# A nanobody against ribosomal protein uS8c

A phenylalanine set between two glutamates marks this site on the eukaryotic small ribosomal subunit protein uS8c. It places a nonpolar ring in an acidic stretch of strand, near a helix. The binder is a 125-residue nanobody, numbered sequentially along its chain. All structures and binding effects described here are computed, not measured.

Target sequence: MVRVSVLNDALKSMYNAEKRGKRQVMIRLSSKVIIKFLLVMQKHGYIGEFEYVDDHRAGKIVVELNGRLNKCGEIEPWTARLLPSRQFGYIVLTTSAGIMDHEEARRKNVGGKVLGFFY

Starting nanobody: QVQLQESGGGLVQAGGSLRLSCAASGRTFSLHRMGWFRQAPGKEREFVATIRLSDGSTYYTDSVKGRFTISRDNAKNTVYLQMNSLKPDDTAVYYCAATELLIRRGTSEELYFYWGQGTQVTVSS

Computed backbone of the complex, before any changes:
């Protein structure tokens, strides 16, 4: 049985749409994790506004793209160290205090599991 | 770390008016949108009105358009819901909600992270 990562699919859709120069992307399956990940990206100006569309299922999210997102994706925990060497971007973590980037996690002195990255 | 406190609910006769207030405290500088939702007995909570704090733009559910007005006072970190021409169908607990997200309309409660405890509005016939 193939396990489907809703977050991975959402981040792939965003990357592909931005790479193709689209101004919007639809994420067909939403979740609280995806919404919180989007908040972190939005706080840093990597995406524009988004909206939730209730289809009486998992919902859909339409995200405005502003051309600033170079890449995003999920990270295997052991590869998280590779991102800091780029000088740019953010690692997104799930912690006991919620979903946040690595800078906020350091300020709050919390740790957690790596979800992904964007730059 | 945002707290919301509603006020202004009560009992009013059909055709009357009420003004609800929602005061925000805490890290309010992070908020981008506030709105009102309501829940009638035995029903799911539904969207009523929302306002973008940066520019004051508003959006309303169809059943309240022309009767309800959402407004803001940025100096007081407060939003208001002026409810005119009230109908018995408007009877509900009204909840203030706020979010840090930049969202276009904000009609879905899933996008609001902070909620008040609610204020009862009862419209008698």
């Amino acid at each position: 049985m193939v396990r489907v990562s809703v977050l991975n699919d959402a981040l792939k859709s965003m990357y592909n749409a931005e790479k193709r120069g689209k101004r919007q992307v639809m994420i067909r399956l939403s979740s609280k994790v995806i919404i919180k990940f989007l908040l972190v990206m939005q706080k840093h100006g990597y995406i524009g506004e988004f909206e939730y569309v209730d289809d009486h299922r998992a919902g859909k999210i339409v995200v405005e793209l502003n051309g600033r997102l170079n890449k995003c994706g999920e990270i295997e925990p052991w590869t998280a160290r590779l991102l800091p060497s780029r000088q740019f971007g953010y690692i997104v973590l799930t912690t006991s205090a919620g979903i946040m980037d690595h800078e906020e996690a350091r300020r709050k002195n919390v740790g957690g599991k790596v979800l992904g990255f964007f730059y | 770390q945002v707290q919301l406190q509603e006020s202004g609910g009560g009992l009013v006769q059909a055709g009357g008016s009420l003004r609800l207030s929602c005061a925000a405290s805490g890290r309010t500088f992070s908020l981008h949108r506030m709105g009102w939702f309501r829940q009638a007995p035995g029903k799911e909570r539904e969207f009523v009105a929302t306002i973008r704090l940066s520019d004051g733009s508003t959006y309303y559910t169809d059943s309240v358009k022309g009767r309800f007005t959402i407004s803001r006072d940025n100096a007081k970190n407060t939003v208001y819901l002026q409810m005119n021409s009230l109908k018995p169908d408007d009877t509900a607990v009204y909840y203030c909600a706020a979010t840090e997200l930049l969202i276009r309309r904000g009609t879905s409660e899933e996008l609001y992270f902070y909620w008040g405890q609610g204020t009862q509005v009862t419209v008698s016939s």

The nanobody engages mainly through its CDR3 loop. Its L101 and I103 rest against that phenylalanine, target F50, with L101 also touching helix residue L39. Binder L102 forms backbone hydrogen bonds with target F50 and Q42, and the backbone of R104, R105 and G106 bonds to target E51.

Farther along the loop, S108, E110 and L111 meet target Y52. L111 also touches target I35, while F113 covers I35, K36 and L39. Salt bridges join binder R104 to target E64 and binder R52, in CDR2, to target E49. This design is the first running best, and all substitutions are in the binder.

## Trial 1: L102I/I103T/S108P/E110S

L102I/I103T/S108P/E110S ranks worse than the running best. I102 keeps its backbone bonds, and T103 and P108 still meet target F50 and Y52, but S110 leaves Y52 and only grazes L29 and I35. The backbone bonds from binder residues 104–106 to target E51 disappear. New contacts, including an R104 salt bridge to E51, apparently do not compensate.

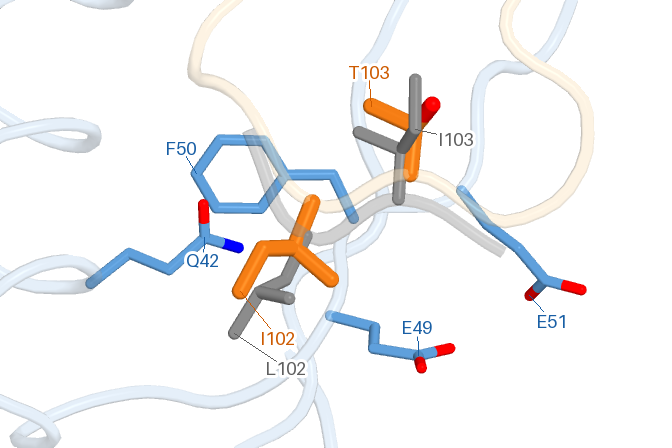
L102I/I103T near target Q42, E49, F50 and E51, with old side chains gray, new ones orange and target residues blue. Dashes in these pictures mark polar contacts in a single prediction; the text counts only contacts that most of the models share.

## Trial 2: L102Y/R104S

L102Y/R104S is expected to reduce affinity. Y102 reproduces the leucine's contacts, and S104 hydrogen-bonds to target E51, but the salt bridge to E64 is gone. Losing a positive charge beside an acidic strand is a plausible cause, although the tyrosine may contribute.

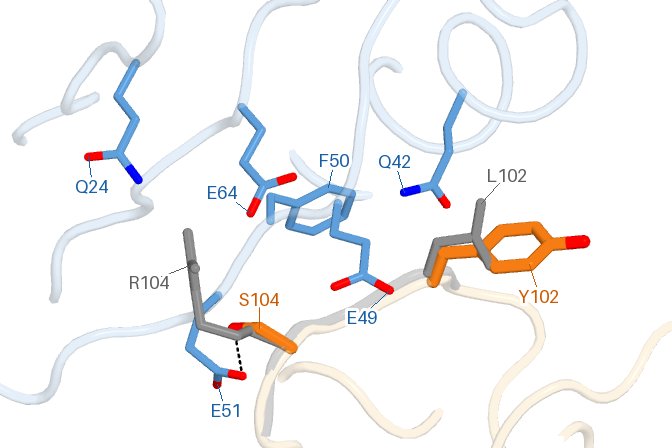
L102Y/R104S near target Q42, F50, E51 and E64.

## Trial 3: R52K/R105K

R52K/R105K is predicted to be neutral, and the running best stands. Binder K52 preserves the salt bridge to target E49, and K105 keeps the backbone bond to E51, as suits exchanges that conserve charge. Elsewhere, R104 gains contact with E51, while G106 loses its bond to that residue and L111 leaves I35.

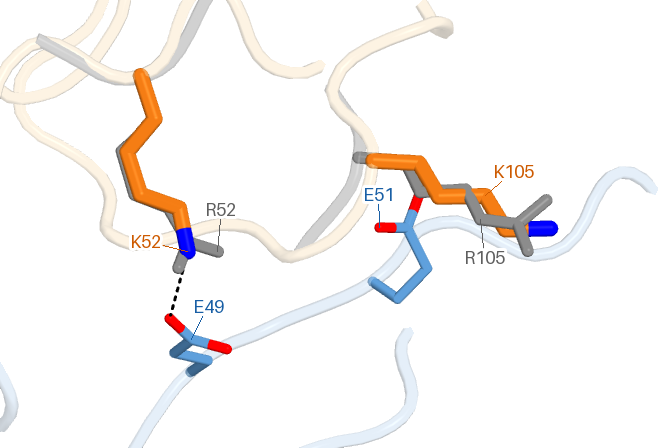
R52K/R105K beside target E49 and E51.

## Trial 4: L101M/L102D/I103R/R105K

L101M/L102D/I103R/R105K ranks far worse, and its placement on the target is too uncertain to assign contacts. Charges replace the nonpolar side chains that lay against target Q42 and F50, and the aspartate joins a segment bound to an already acidic strand. These are likelier liabilities than R105K, which was part of the neutral pair.

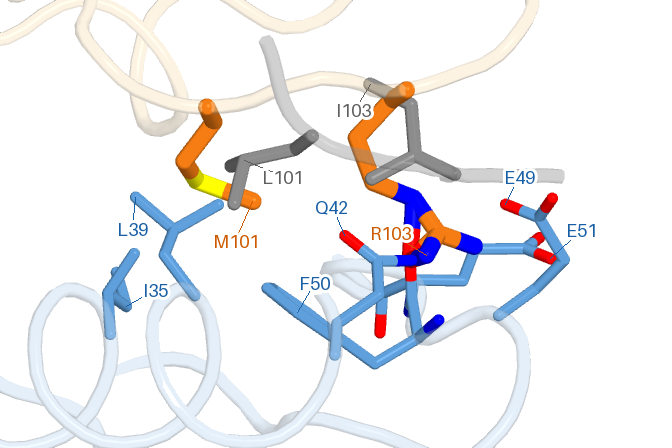
I103R/L101M near target L39, Q42, F50 and E51.

## Trial 5: L101P/R104S/R105D/G106L

L101P/R104S/R105D/G106L is predicted to be strongly deleterious, with no dependable binding geometry. The segment that bonded to target E51 goes from positive to negative and loses its flexible glycine. Proline also constrains the backbone where leucine touched target L39 and F50. Any of these changes could unsettle the loop.

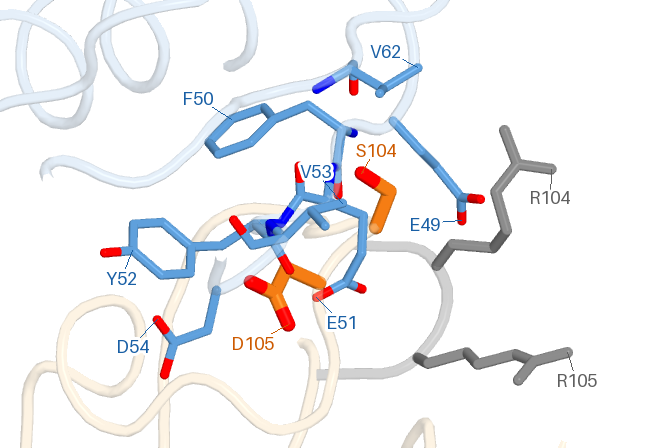
R104S/R105D near target E49, F50, E51 and Y52, with the variant laid onto the earlier design's pose.

## Trial 6: L101I/I103K/R104T/G106Y

A large loss of affinity is expected from L101I/I103K/R104T/G106Y. The variant cannot be placed reliably, so only the former contacts offer clues. Lysine brings charge to a position that rested on target F50, threonine cannot form the salt bridge to E64, and tyrosine adds bulk where glycine bonded to E51.

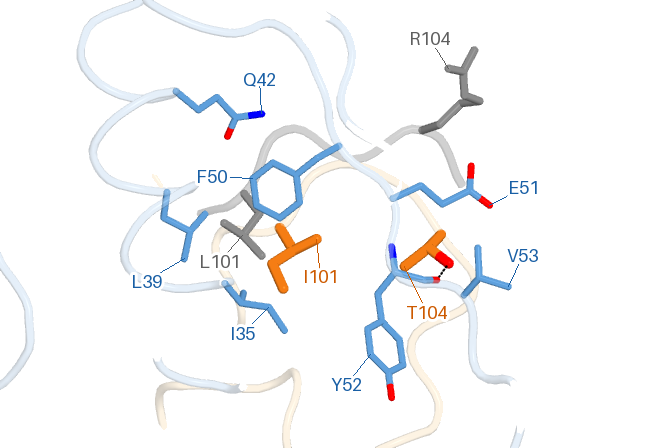
L101I/R104T near target L39, F50 and E51.

## Trial 7: L101Q/L102G/L111I/F113W

L101Q/L102G/L111I/F113W also ranks far worse, and how it would sit is unresolved. All the replaced residues touched the target helix between I35 and Q42. Glutamine adds polarity, glycine removes a side chain, and isoleucine and tryptophan alter shape, so the nonpolar fit may suffer in several places.

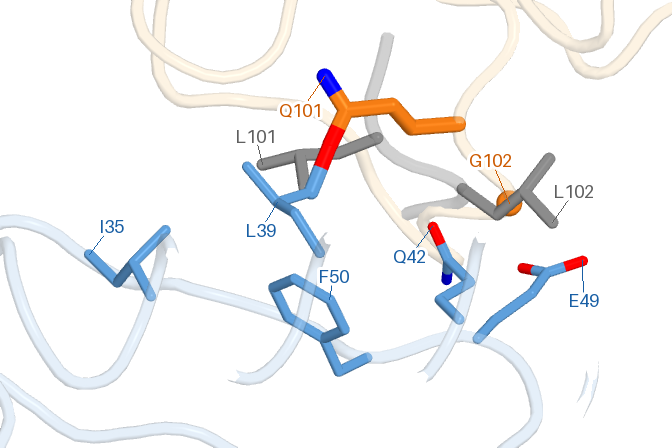
L102G/L101Q near target L39, Q42 and F50.

## Trial 8: R105Y/L111Y

The prediction for R105Y/L111Y is strongly deleterious, with no trustworthy arrangement of the complex. R105Y removes a positive charge near target E51. L111Y introduces a ring and a hydroxyl where leucine met target I35 and Y52. Burying a hydroxyl without a partner can be costly, but the effects cannot be separated here.

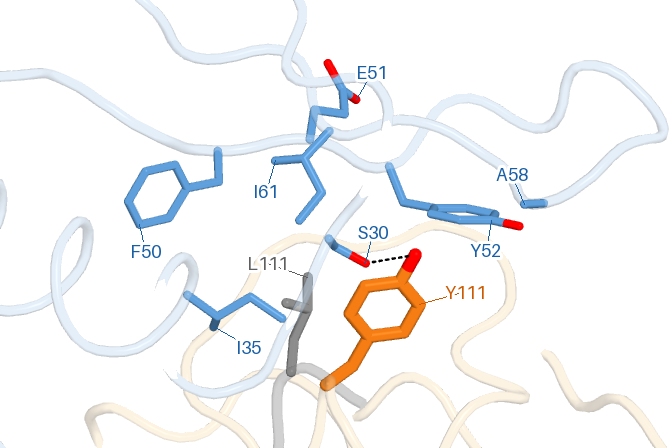
L111Y near target I35, F50, Y52 and I61.

## Trial 9: I103V/R104K/S108T/L111F

I103V/R104K/S108T/L111F is expected to enhance affinity and becomes the running best. F111 keeps the leucine's contacts with target I35 and Y52 and extends to E51 and I61. K104 retains the E64 salt bridge, lies along E49 and E51, and forms a backbone hydrogen bond with F50. V103 and T108 still touch F50 and Y52, respectively.

The loop gives up its backbone bonds to target E51, and binder E110 shifts from Y52 to L29. Fuller nonpolar contact and the new bond to F50 may outweigh these losses, though no single substitution can be credited. All four are carried forward.

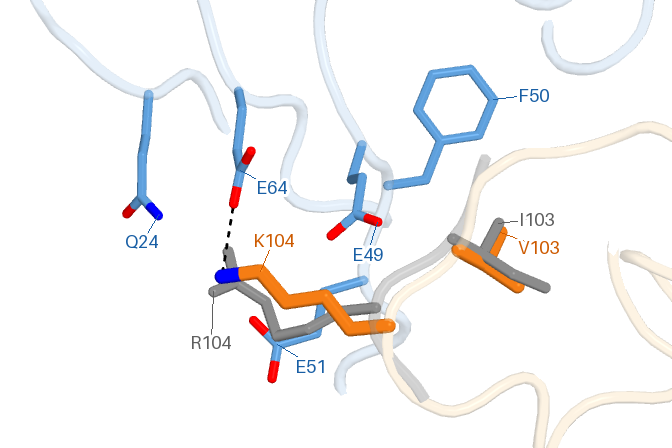
R104K/I103V near target E49, F50, E51 and E64.

## Trial 10: K104Y/E110D

K104Y/E110D ranks far worse than the new running best. Y104 keeps the backbone bond to target F50 but loses the E64 salt bridge and the E49 contact. The shorter D110 leaves target L29 and merely brushes K32 and I35. Binder residues 104 and 105 regain backbone bonds to E51, which suggests that those bonds cannot replace charge pairing and side-chain contact.

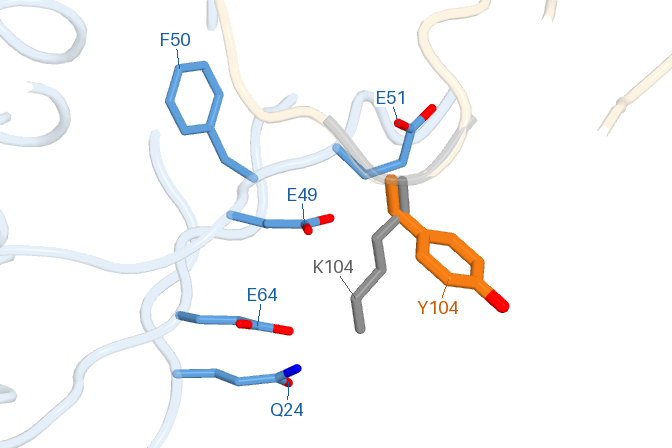
K104Y near target E49, F50, E51 and E64.

## Trial 11: L102W/V103I/T107V/F111W

L102W/V103I/T107V/F111W is expected to reduce affinity sharply, and no credible complex emerges. V103I restores a starting residue, and T107 had only marginal contact with target Y52. The tryptophans are therefore the more natural suspects, particularly at position 111, where a larger ring may not fit among target I35, Y52 and I61.

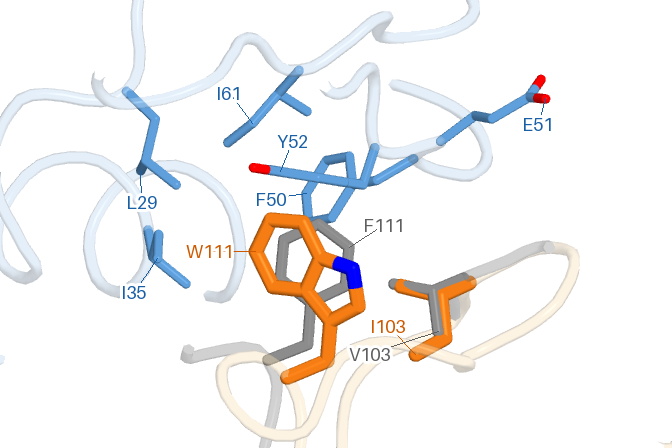
F111W/V103I near target I35, F50, Y52 and I61.

## Trial 12: R52S/L102I/T107L/T108F

R52S/L102I/T107L/T108F is predicted to be highly deleterious, leaving the binding mode uncertain. Serine at binder position 52 cannot form the salt bridge to target E49, and larger side chains replace the threonines beside target Y52. Lost charge or crowding could be responsible, whereas I102 preserved the local contacts in trial 1.

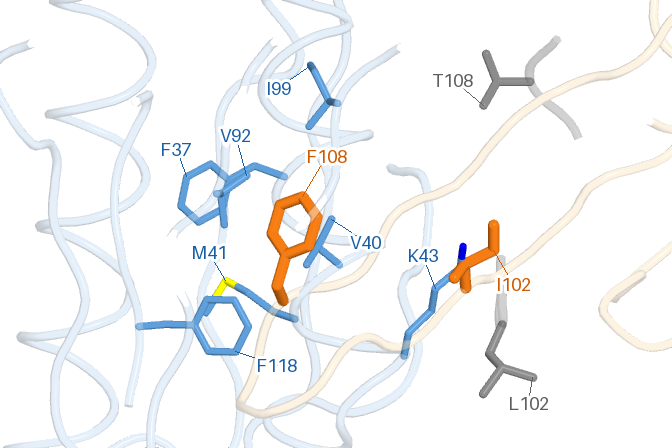
L102I/T108F with target F37, V40, M41 and K43, the variant laid onto the earlier design's pose.

## Trial 13: K104Y/T107F

K104Y/T107F ranks worse. Y104 hydrogen-bonds to target E64 in place of the salt bridge, while F107 makes fuller contact with Y52. Binder R105 gains a salt bridge to E51 and L102 reaches E49, but E110 leaves L29 and F111 leaves I35. Both variants with Y104 fall behind, consistent with a preference for positive charge there, though neither isolates it.

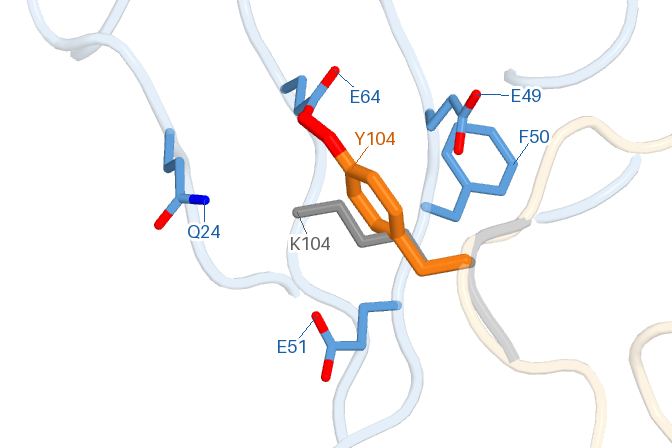
K104Y beside target E49, F50, E51 and E64.

## Trial 14: L101V/V103P/F111Y/F113L

With L101V/V103P/F111Y/F113L, affinity is expected to fall steeply, and the contacts cannot be established. Smaller side chains replace those covering target L39, and proline restricts the backbone beside F50. Tyrosine at position 111 again accompanies a large setback, possibly because its hydroxyl suits the nonpolar surroundings poorly.

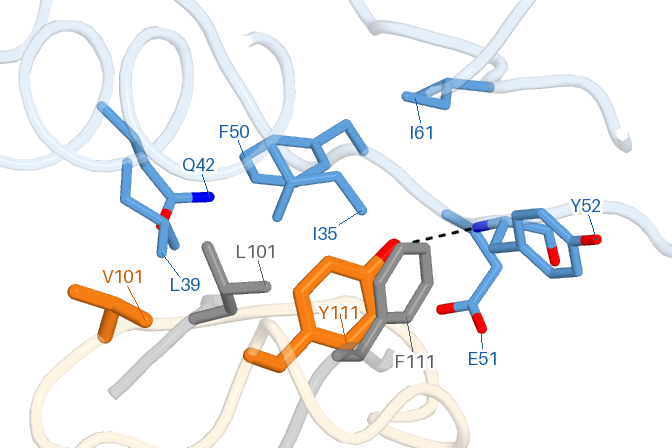
F111Y/L101V near target I35, L39, F50, Y52 and I61.

## Trial 15: R52Y/L101K/L102I/F113I

R52Y/L101K/L102I/F113I ranks far below the running best and lacks a reliable orientation. It removes the charge paired with target E49, adds one at the position that touched L39 and F50, and takes away the ring covering I35, K36 and L39. Both the electrostatic and the nonpolar match are probably disturbed.

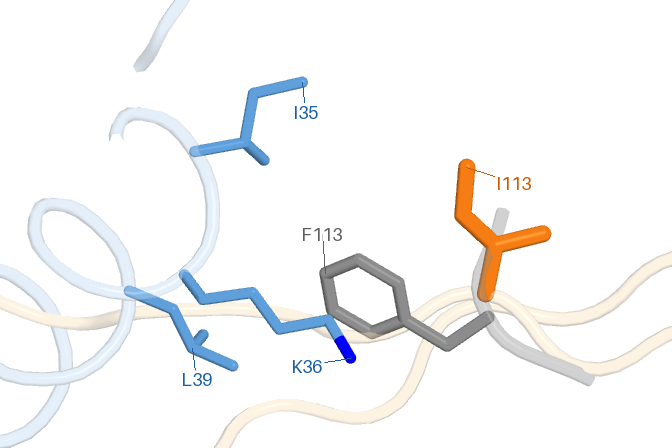
F113I near target I35, K36 and L39, with the variant laid onto the earlier design's pose.

## Trial 16: L102G/K104G/T108G/F113D

L102G/K104G/T108G/F113D is predicted to be severely deleterious, with no well-defined interface. The glycines remove side chains that met target Q42, E64 and Y52, and probably loosen the loop. Aspartate could in principle pair with target K36, but it offers little to I35 and L39.

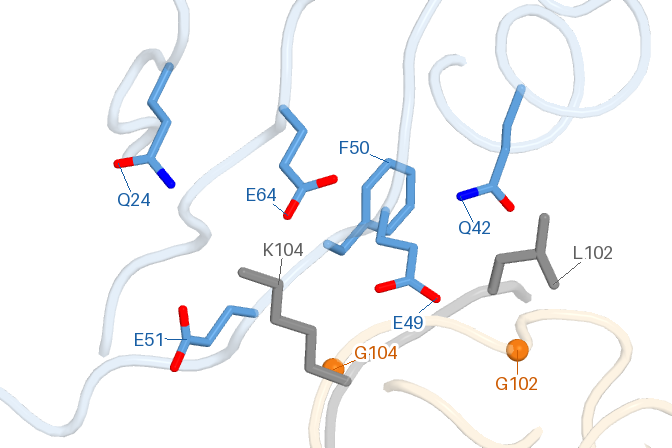
K104G/L102G near target Q42, F50, E51 and E64, with the variant laid onto the earlier design's pose.

## Trial 17: L101I/L102R/K104I/F113Y

L101I/L102R/K104I/F113Y is expected to reduce affinity greatly, and its position on the target remains in doubt. K104I removes the partner of target E64, and arginine at 102 apparently cannot make up for it. Even the conservative changes at 101 and 113 may disturb the fit around target L39.

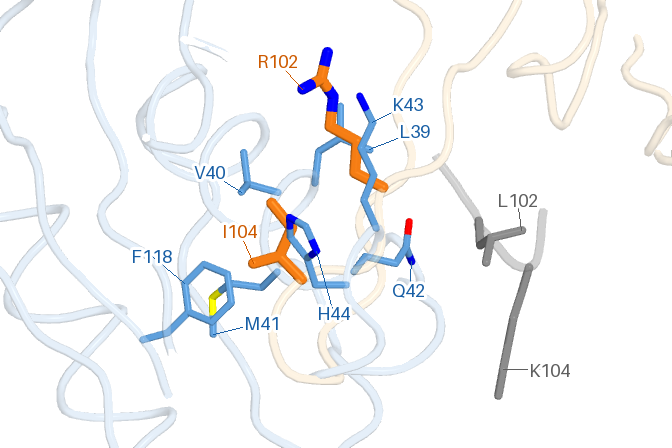
K104I/L102R with target L39, V40, Q42 and K43, the variant laid onto the earlier design's pose.

## Trial 18: E109P/E110L

E109P/E110L is predicted to be beneficial, and both substitutions are kept. L110 rests against target K32, whereas the glutamate touched L29. Leucine can pair with the hydrocarbon stem of a lysine, which may explain the fit. Position 109 makes no lasting target contact before or after, so any contribution from proline is probably indirect, perhaps through stiffening the loop. The pair also removes negative charge from a binder facing an acidic strand.

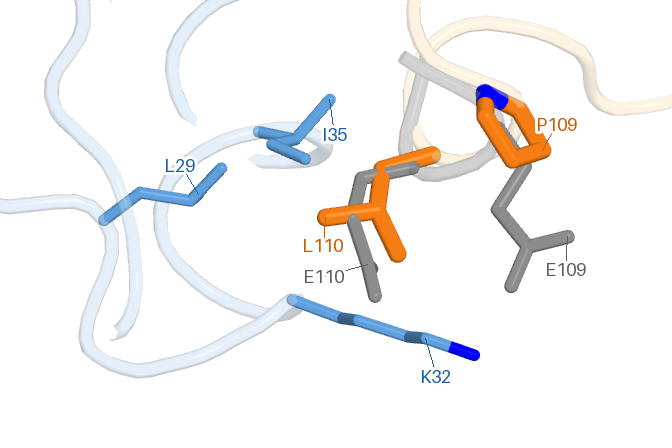
E110L/E109P near target L29, K32 and I35.

## What the target wants from a binder

The best design carries I103V/R104K/S108T/E109P/E110L/L111F. It ranks far better than the start, and its predicted interface is moderately confident.

Final nanobody: QVQLQESGGGLVQAGGSLRLSCAASGRTFSLHRMGWFRQAPGKEREFVATIRLSDGSTYYTDSVKGRFTISRDNAKNTVYLQMNSLKPDDTAVYYCAATELLVKRGTTPLFYFYWGQGTQVTVSS

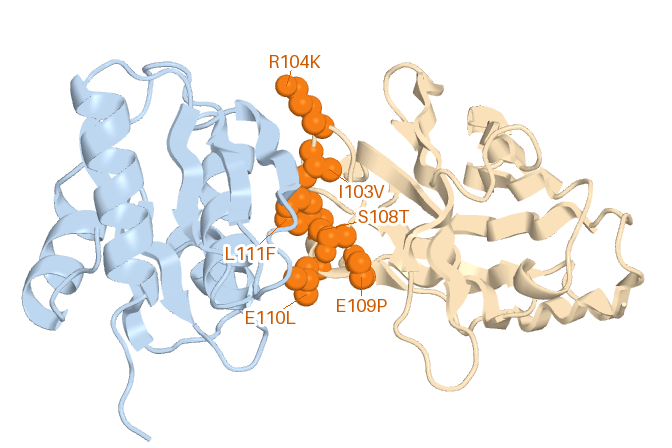
The final complex, with the target pale blue, the binder pale orange and side chains that differ from the start as orange spheres.

The predictions favor close nonpolar coverage of the target's helix and strand. Binder L101 touches L39 and F50, V103 meets F50, and F113 covers I35, K36 and L39. F111 spans I35, F50, E51, Y52 and I61. Toward the edge, the favored design has a small residue at 108 against target Y52, proline at 109 and leucine at 110 against K32.

Along the acidic strand, the predictions favor backbone hydrogen bonds from binder 102 and 104 to target F50, with L102 also engaging Q42. They favor positive side chains at binder 52 and 104, paired with target E49 and E64. The backbone bonds to E51 appear dispensable.

The predictions argue against removing those positive charges, putting charge at positions 101–103, or using tyrosine or tryptophan at 111. Every variant that replaces L101 or F113 ranks far worse. Because substitutions always come in groups, these preferences remain inferences about individual positions.